# Minibinder design against a bacterial GAF domain protein

The target was a bacterial GAF domain-containing protein, with this sequence: MNYNSLNDQLNALLNTDDFLVNSAQFCAFVFDEIKELNWAGFYFYRDELLQLGSFQGKPACNPIAMGKGVCGTAAESRKSILVEDVHQFPGHIACDAASNSELVIPLIKQGKLIGIFDMDSPKLSRFTTEDKEGMEKICQSYLDKTKFLYF

The starting design was a 92-residue helical minibinder: GEKKEKKAEELLEETRKIVKQYFKYITVDSDDKYFLKFLIRKVAEAFEKINGRSPNKDEYLEIMALVAEVAEEYFDEKMKKEFEELAKEAKQ

The site ran from target T73, E76 and S77 on a helix, through the R78–S80 loop and the I81–V83 strand, to Q88, F89 and P90. The binder covered it with its first two helices and the loop between them. All structures and binding changes described here came from computational prediction, and none was observed in an experiment.

Each mutant was made from, and compared with, the best design up to that point, called the parent. Mutations always refer to the binder.

Mutant 1. K24S/Y25W changed two neighbours in helix 1. K24 only grazed target Q88, while Y25 lay against target V83 and F89 and hydrogen-bonded to the Q88 backbone. With both mutations in place, predicted binding was far weaker than for the parent, and no reliable pose emerged. The larger indole may not have fitted where tyrosine did, although K24S could have contributed.

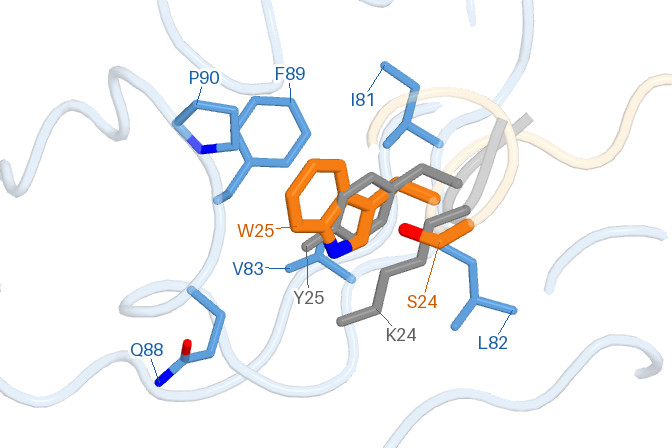
Y25W and K24S near target V83, Q88 and F89, with old side chains in gray, new ones in orange and target residues in blue. Each close-up shows one of several predicted models, with close polar atoms joined by dashes; the text counts only contacts that most of the models share.

Mutant 2. I26R/D29E altered the loop, where I26 rested on target K79 and I81 and D29 formed a salt bridge with K79. The predicted consequence was greatly weakened binding, with no dependable placement on the target. Arginine probably suited neither the nonpolar I81 nor the positive K79, and the longer glutamate may have misplaced its charge.

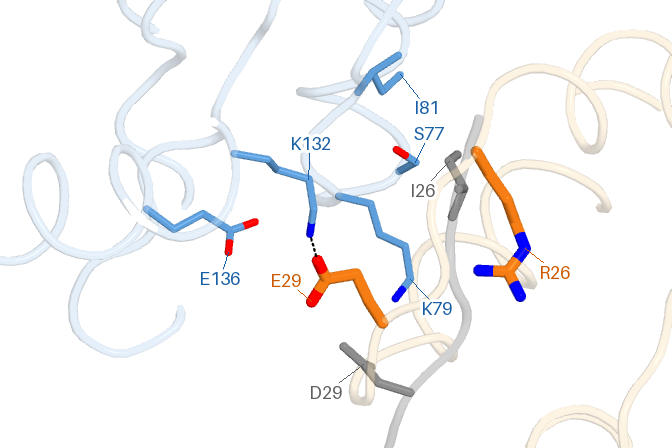
I26R and D29E near target K79 and I81.

Mutant 3. I26M/F35Y replaced the same isoleucine along with F35 in helix 2, which packed against target S77 and K79 and shared a backbone hydrogen bond with S77. The modelled outcome was a large loss of binding. M26 touched S77 and K79 but not I81, and Y35 kept only K79. Binder Y25 picked up I81 but lost its bond to Q88, and binder D31 lost its backbone bond to K79. Even these mild changes of shape seemed to unseat the interface.

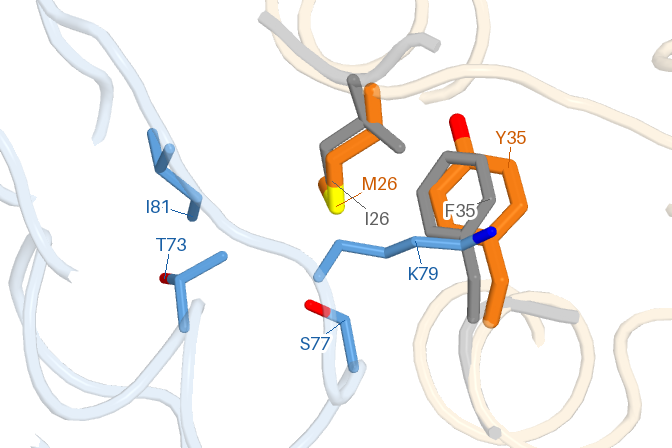
I26M and F35Y near target S77, K79 and I81.

Mutant 4. Y25F/D31G removed the hydroxyl from the tyrosine beside target Q88 and the side chain from D31, which made a backbone hydrogen bond with target K79. Predicted affinity fell sharply relative to the parent, and the pose was uncertain. Phenylalanine cannot donate a side-chain hydrogen bond and glycine could have loosened the loop, so either might have been responsible.

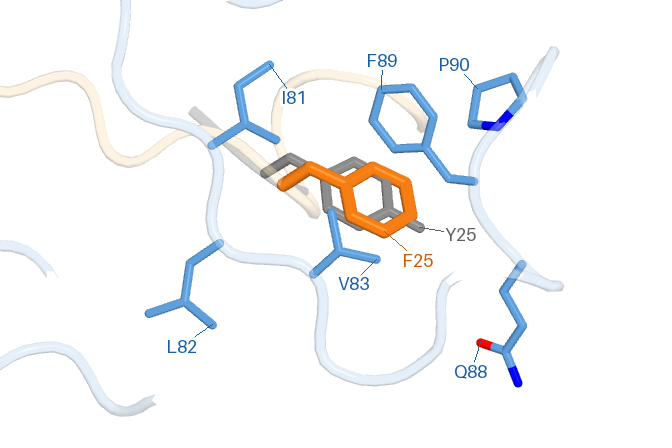
Y25F near target V83, Q88 and F89.

Mutant 5. Y22F/K24R changed Y22, which lay on target T73 and P90, and the peripheral K24. According to the prediction, this mutant bound about as well as the parent, which was retained. F22 kept both contacts, suggesting that the ring mattered more than the hydroxyl, and R24 made no lasting contact. Binder T27 gained a backbone bond to target K79, while the Y25 bond to Q88 and the I26 contact with I81 disappeared.

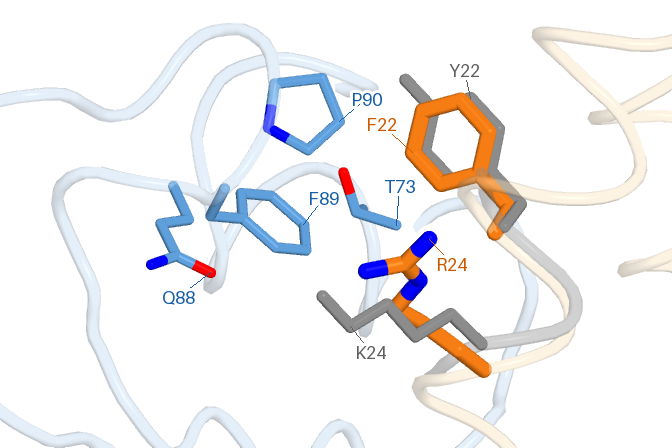
Y22F and K24R near target T73, Q88 and P90.

Mutant 6. T27E/D32N moved a negative charge along the loop. T27 had only brushed target K79 and K132, whereas D32 packed against K79 and formed a salt bridge with it. With these mutations, predicted binding was stronger, and the mutant became the parent. E27 formed a salt bridge with K132, and N32 hydrogen-bonded to K79. Engaging a second lysine while D29 still paired with the first was a plausible benefit, but neither mutation was tested alone.

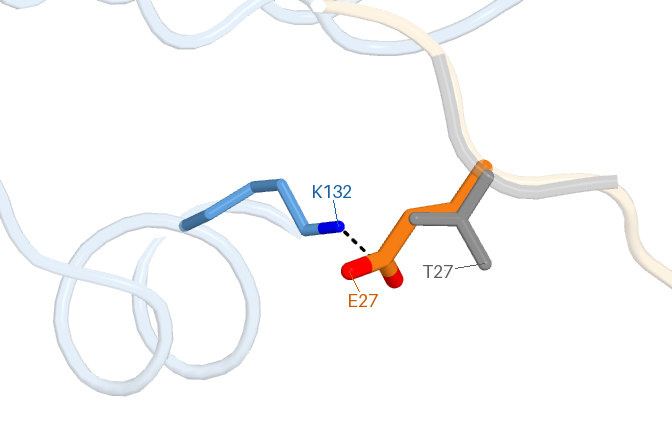
T27E near target K132.

Mutant 7. K3S/A71G changed residues in helices 1 and 3 that had no steady contact with the target. The computed consequence was strengthened binding, so this mutant became the parent. Neither new residue reached the target, and the contacts did not explain the gain.

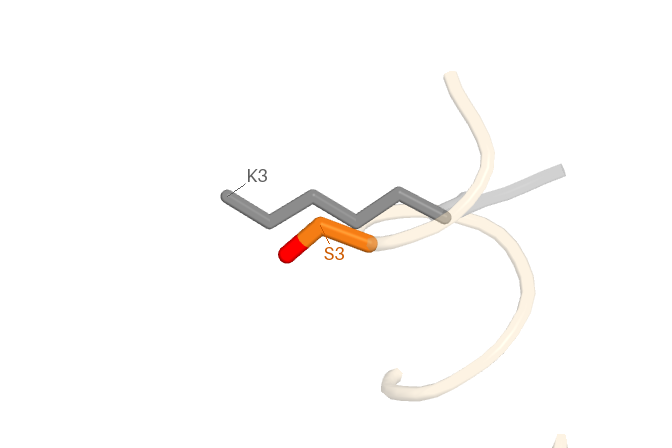
K3S, with no target residue close enough to draw.

Mutant 8. E10K/K24H altered two helix 1 residues, neither in regular contact with the target in this parent. The predicted outcome was a loss of binding. The new residues also stayed clear of the target. The parent's hydrogen bond from binder K42 to the backbone of target G67 was missing, though that did not establish a cause.

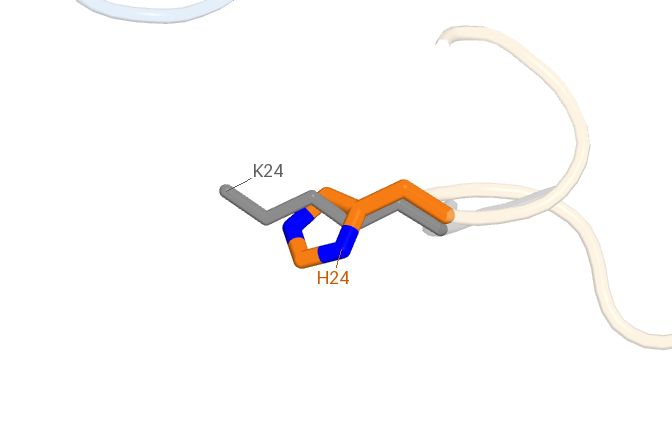
K24H, with no target residue within drawing range.

Mutant 9. K6E/E10K swapped two charges on helix 1, away from the interface. Predicted affinity was maintained, and the parent stayed. Neither residue made a contact, and the K42 bond to G67 was again absent, so losing it seemed insufficient to explain mutant 8.

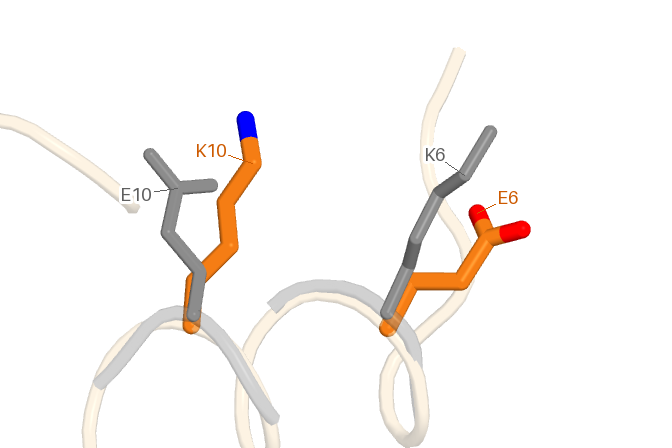
K6E and E10K, with no target residue nearby to show.

Mutant 10. A8G/K81E changed noncontacting residues in helices 1 and 4. In the model, it bound no differently from the parent and was not carried forward. Binder N32 added packing against target K79, and the K42 bond was lost. Both mutated positions remained off the interface, which probably explained the tolerance.

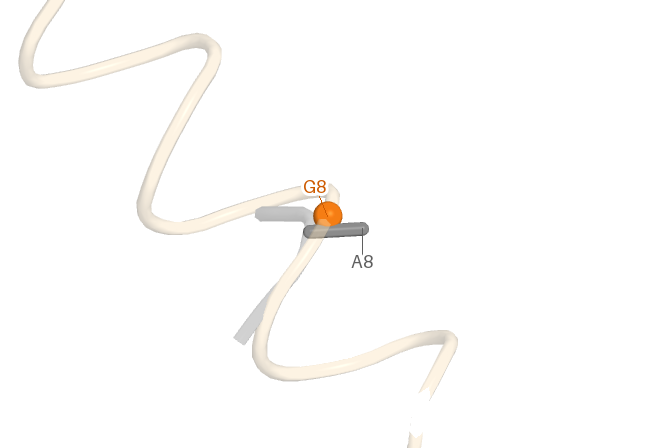
A8G, with no target residue close enough to draw.

Mutant 11. Q21N/K24H shortened Q21, which rested on target P90, and again replaced the noncontacting K24. With the pair in place, predicted binding was about the same, leaving the parent unchanged. N21 still reached P90, so the shorter amide appeared adequate, and H24 grazed target E84. Binder N32 packed on target K79, binder E27 came near the like-charged target E133, and the K42 bond was absent.

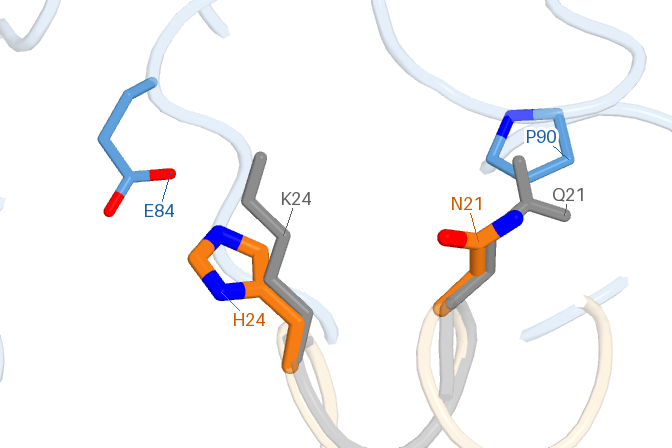
Q21N and K24H near target P90 and E84.

Mutant 12. E27M/D31N neutralised two loop acids: E27, paired with target K132, and D31, with its backbone bond to target K79. The predicted consequence was much weaker binding, without a trustworthy pose. Less negative charge facing two lysines was a likely reason. The starting design had docked without E27, so D31N or the methionine itself may also have mattered.

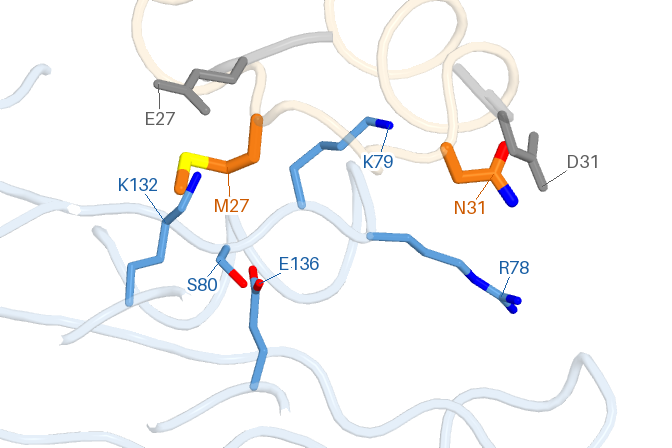
E27M and D31N, overlaid on the parent's pose, near target K79 and K132.

Mutant 13. I26G/D29E removed the side chain lying on target K79 and I81 and lengthened the acid paired with K79. The computed outcome was a large loss of binding, and the binder could not be placed with confidence. Glycine would have given up packing and made the loop more flexible. However, D29E was shared with mutant 2 and could have accounted for both results.

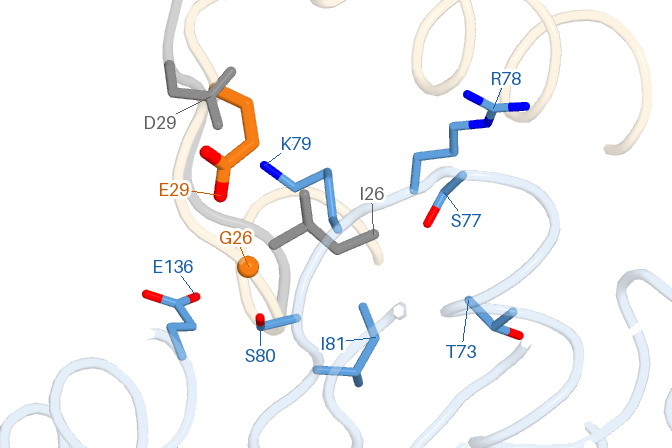
I26G and D29E near target K79 and I81.

Mutant 14. E27R/F38L reversed the charge facing target K132 and shrank F38, which covered target T73, E76 and S77. Predicted affinity decreased relative to the parent. R27 sat near the like-charged K132, and L38 reached only E76. Binder R41 stopped packing on E76, while binder Y25 gained target P90. Repulsion and reduced coverage of the target helix were both plausible causes.

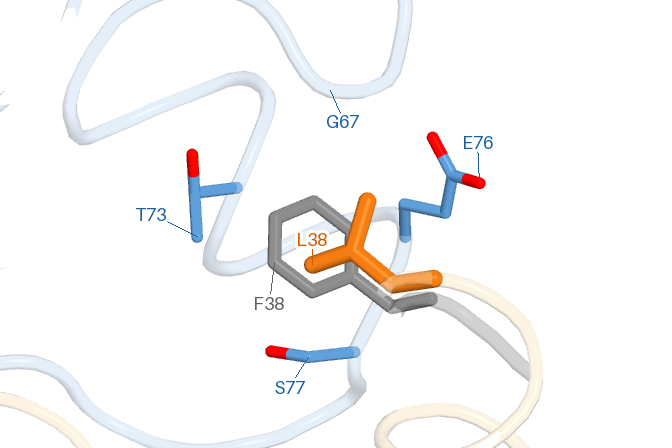
F38L near target T73, E76 and S77.

Mutant 15. N32Q/F35A lengthened the amide bonded to target K79 and removed the ring lying on target S77 and K79. According to the prediction, it bound far worse than the parent. Q32 scarcely reached K79. A35 kept the backbone bond to S77 and the contact with K79 but no longer packed on S77, and binder Y25 replaced I26 against target I81. Backbone pairing apparently could not compensate for the lost side-chain fit.

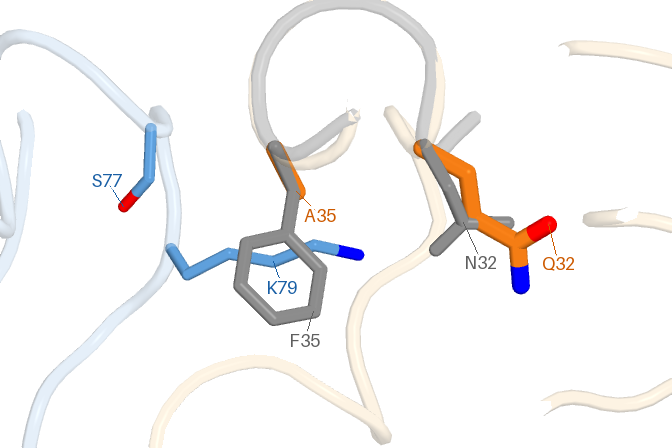
F35A and N32Q near target S77 and K79.

Mutant 16. D58E/E69K changed two helix 3 acids that lay off the interface. With them replaced, modelled binding was about the same, and the parent was kept. Neither new residue met the target, which likely explained the indifference, and the K42 bond to G67 again dropped out.

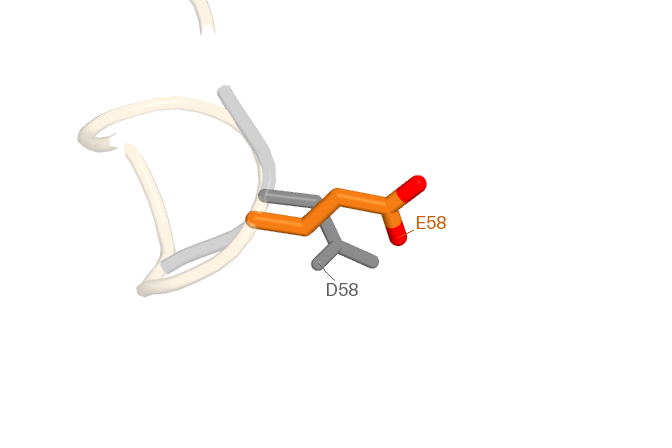
D58E, with no target residue within drawing range.

Mutant 17. D31E/R41M altered D31, with its backbone bond to target K79, and R41, which packed against target E76 and formed a salt bridge with it. The predicted consequence was severely weakened binding, with no convincing pose. Methionine could not replace the charge pairing. Every mutant at position 31 had also lost its pose, so aspartate may have helped shape the loop.

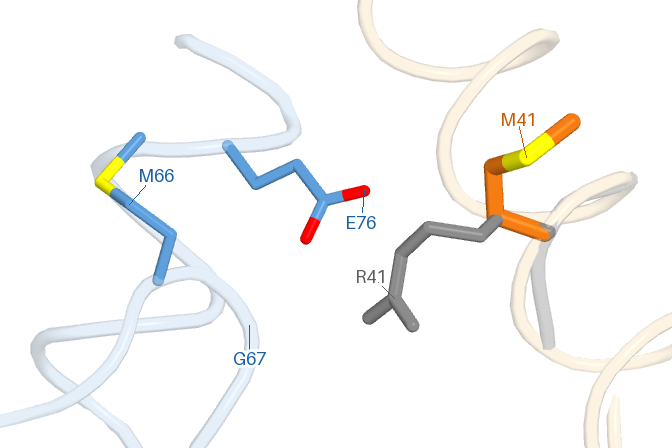
R41M, overlaid on the parent's pose, near target M66, G67 and E76.

Mutant 18. N32D/E89K restored aspartate where N32 hydrogen-bonded to target K79, and reversed a noncontacting charge in helix 4. The predicted outcome was a loss of binding. D32 regained its salt bridge with K79, and K89 made no contact. This hinted that another acid at K79 was no better than an amide, although an indirect effect of E89K could not be excluded.

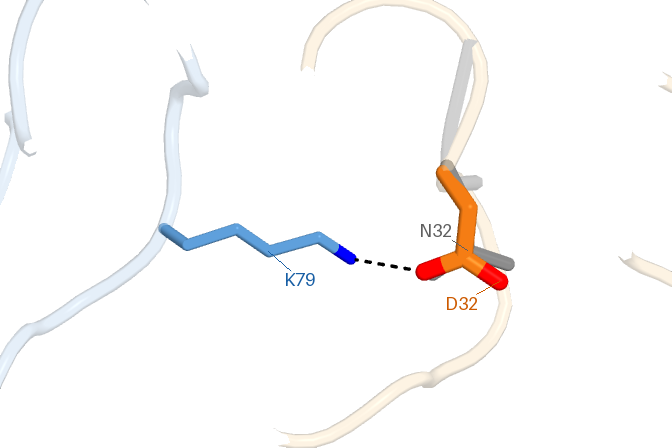
N32D near target K79.

The best design was mutant 7, carrying K3S/T27E/D32N/A71G. It had a confidently modelled interface and was predicted to bind better than the starting design. Its sequence was: GESKEKKAEELLEETRKIVKQYFKYIEVDSDNKYFLKFLIRKVAEAFEKINGRSPNKDEYLEIMALVAEVGEEYFDEKMKKEFEELAKEAKQ

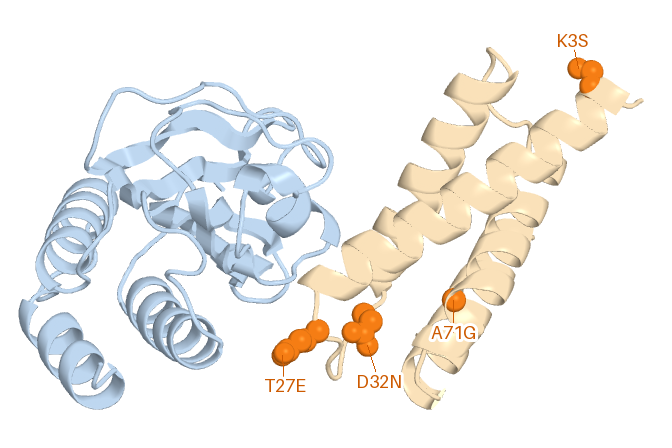
The final complex, with the target in pale blue, the binder in pale orange and side chains differing from the start as orange spheres.

Because mutations came in pairs, preferences at single positions remained inferences. The predictions favored a binder that surrounded target K79 with I26 and F35 for packing, D29 for charge pairing, D31 for a backbone bond and N32 for a neutral hydrogen bond. On either side, they favored an acid at binder position 27 facing target K132 and arginine at 41 facing target E76.

Aromatic rings covered the rest of the site: binder Y25 on target V83 and F89, tyrosine or phenylalanine at 22 on T73 and P90, F38 on the target helix, and the untested Y34 on S77 and R78. Position 21 accepted either amide, and most changes away from the interface made little predicted difference. The predictions disfavored mutants that shrank F35 or F38, put positive charge near the target lysines, neutralised R41, or made even conservative substitutions at 25, 26, 29, 31 or 35.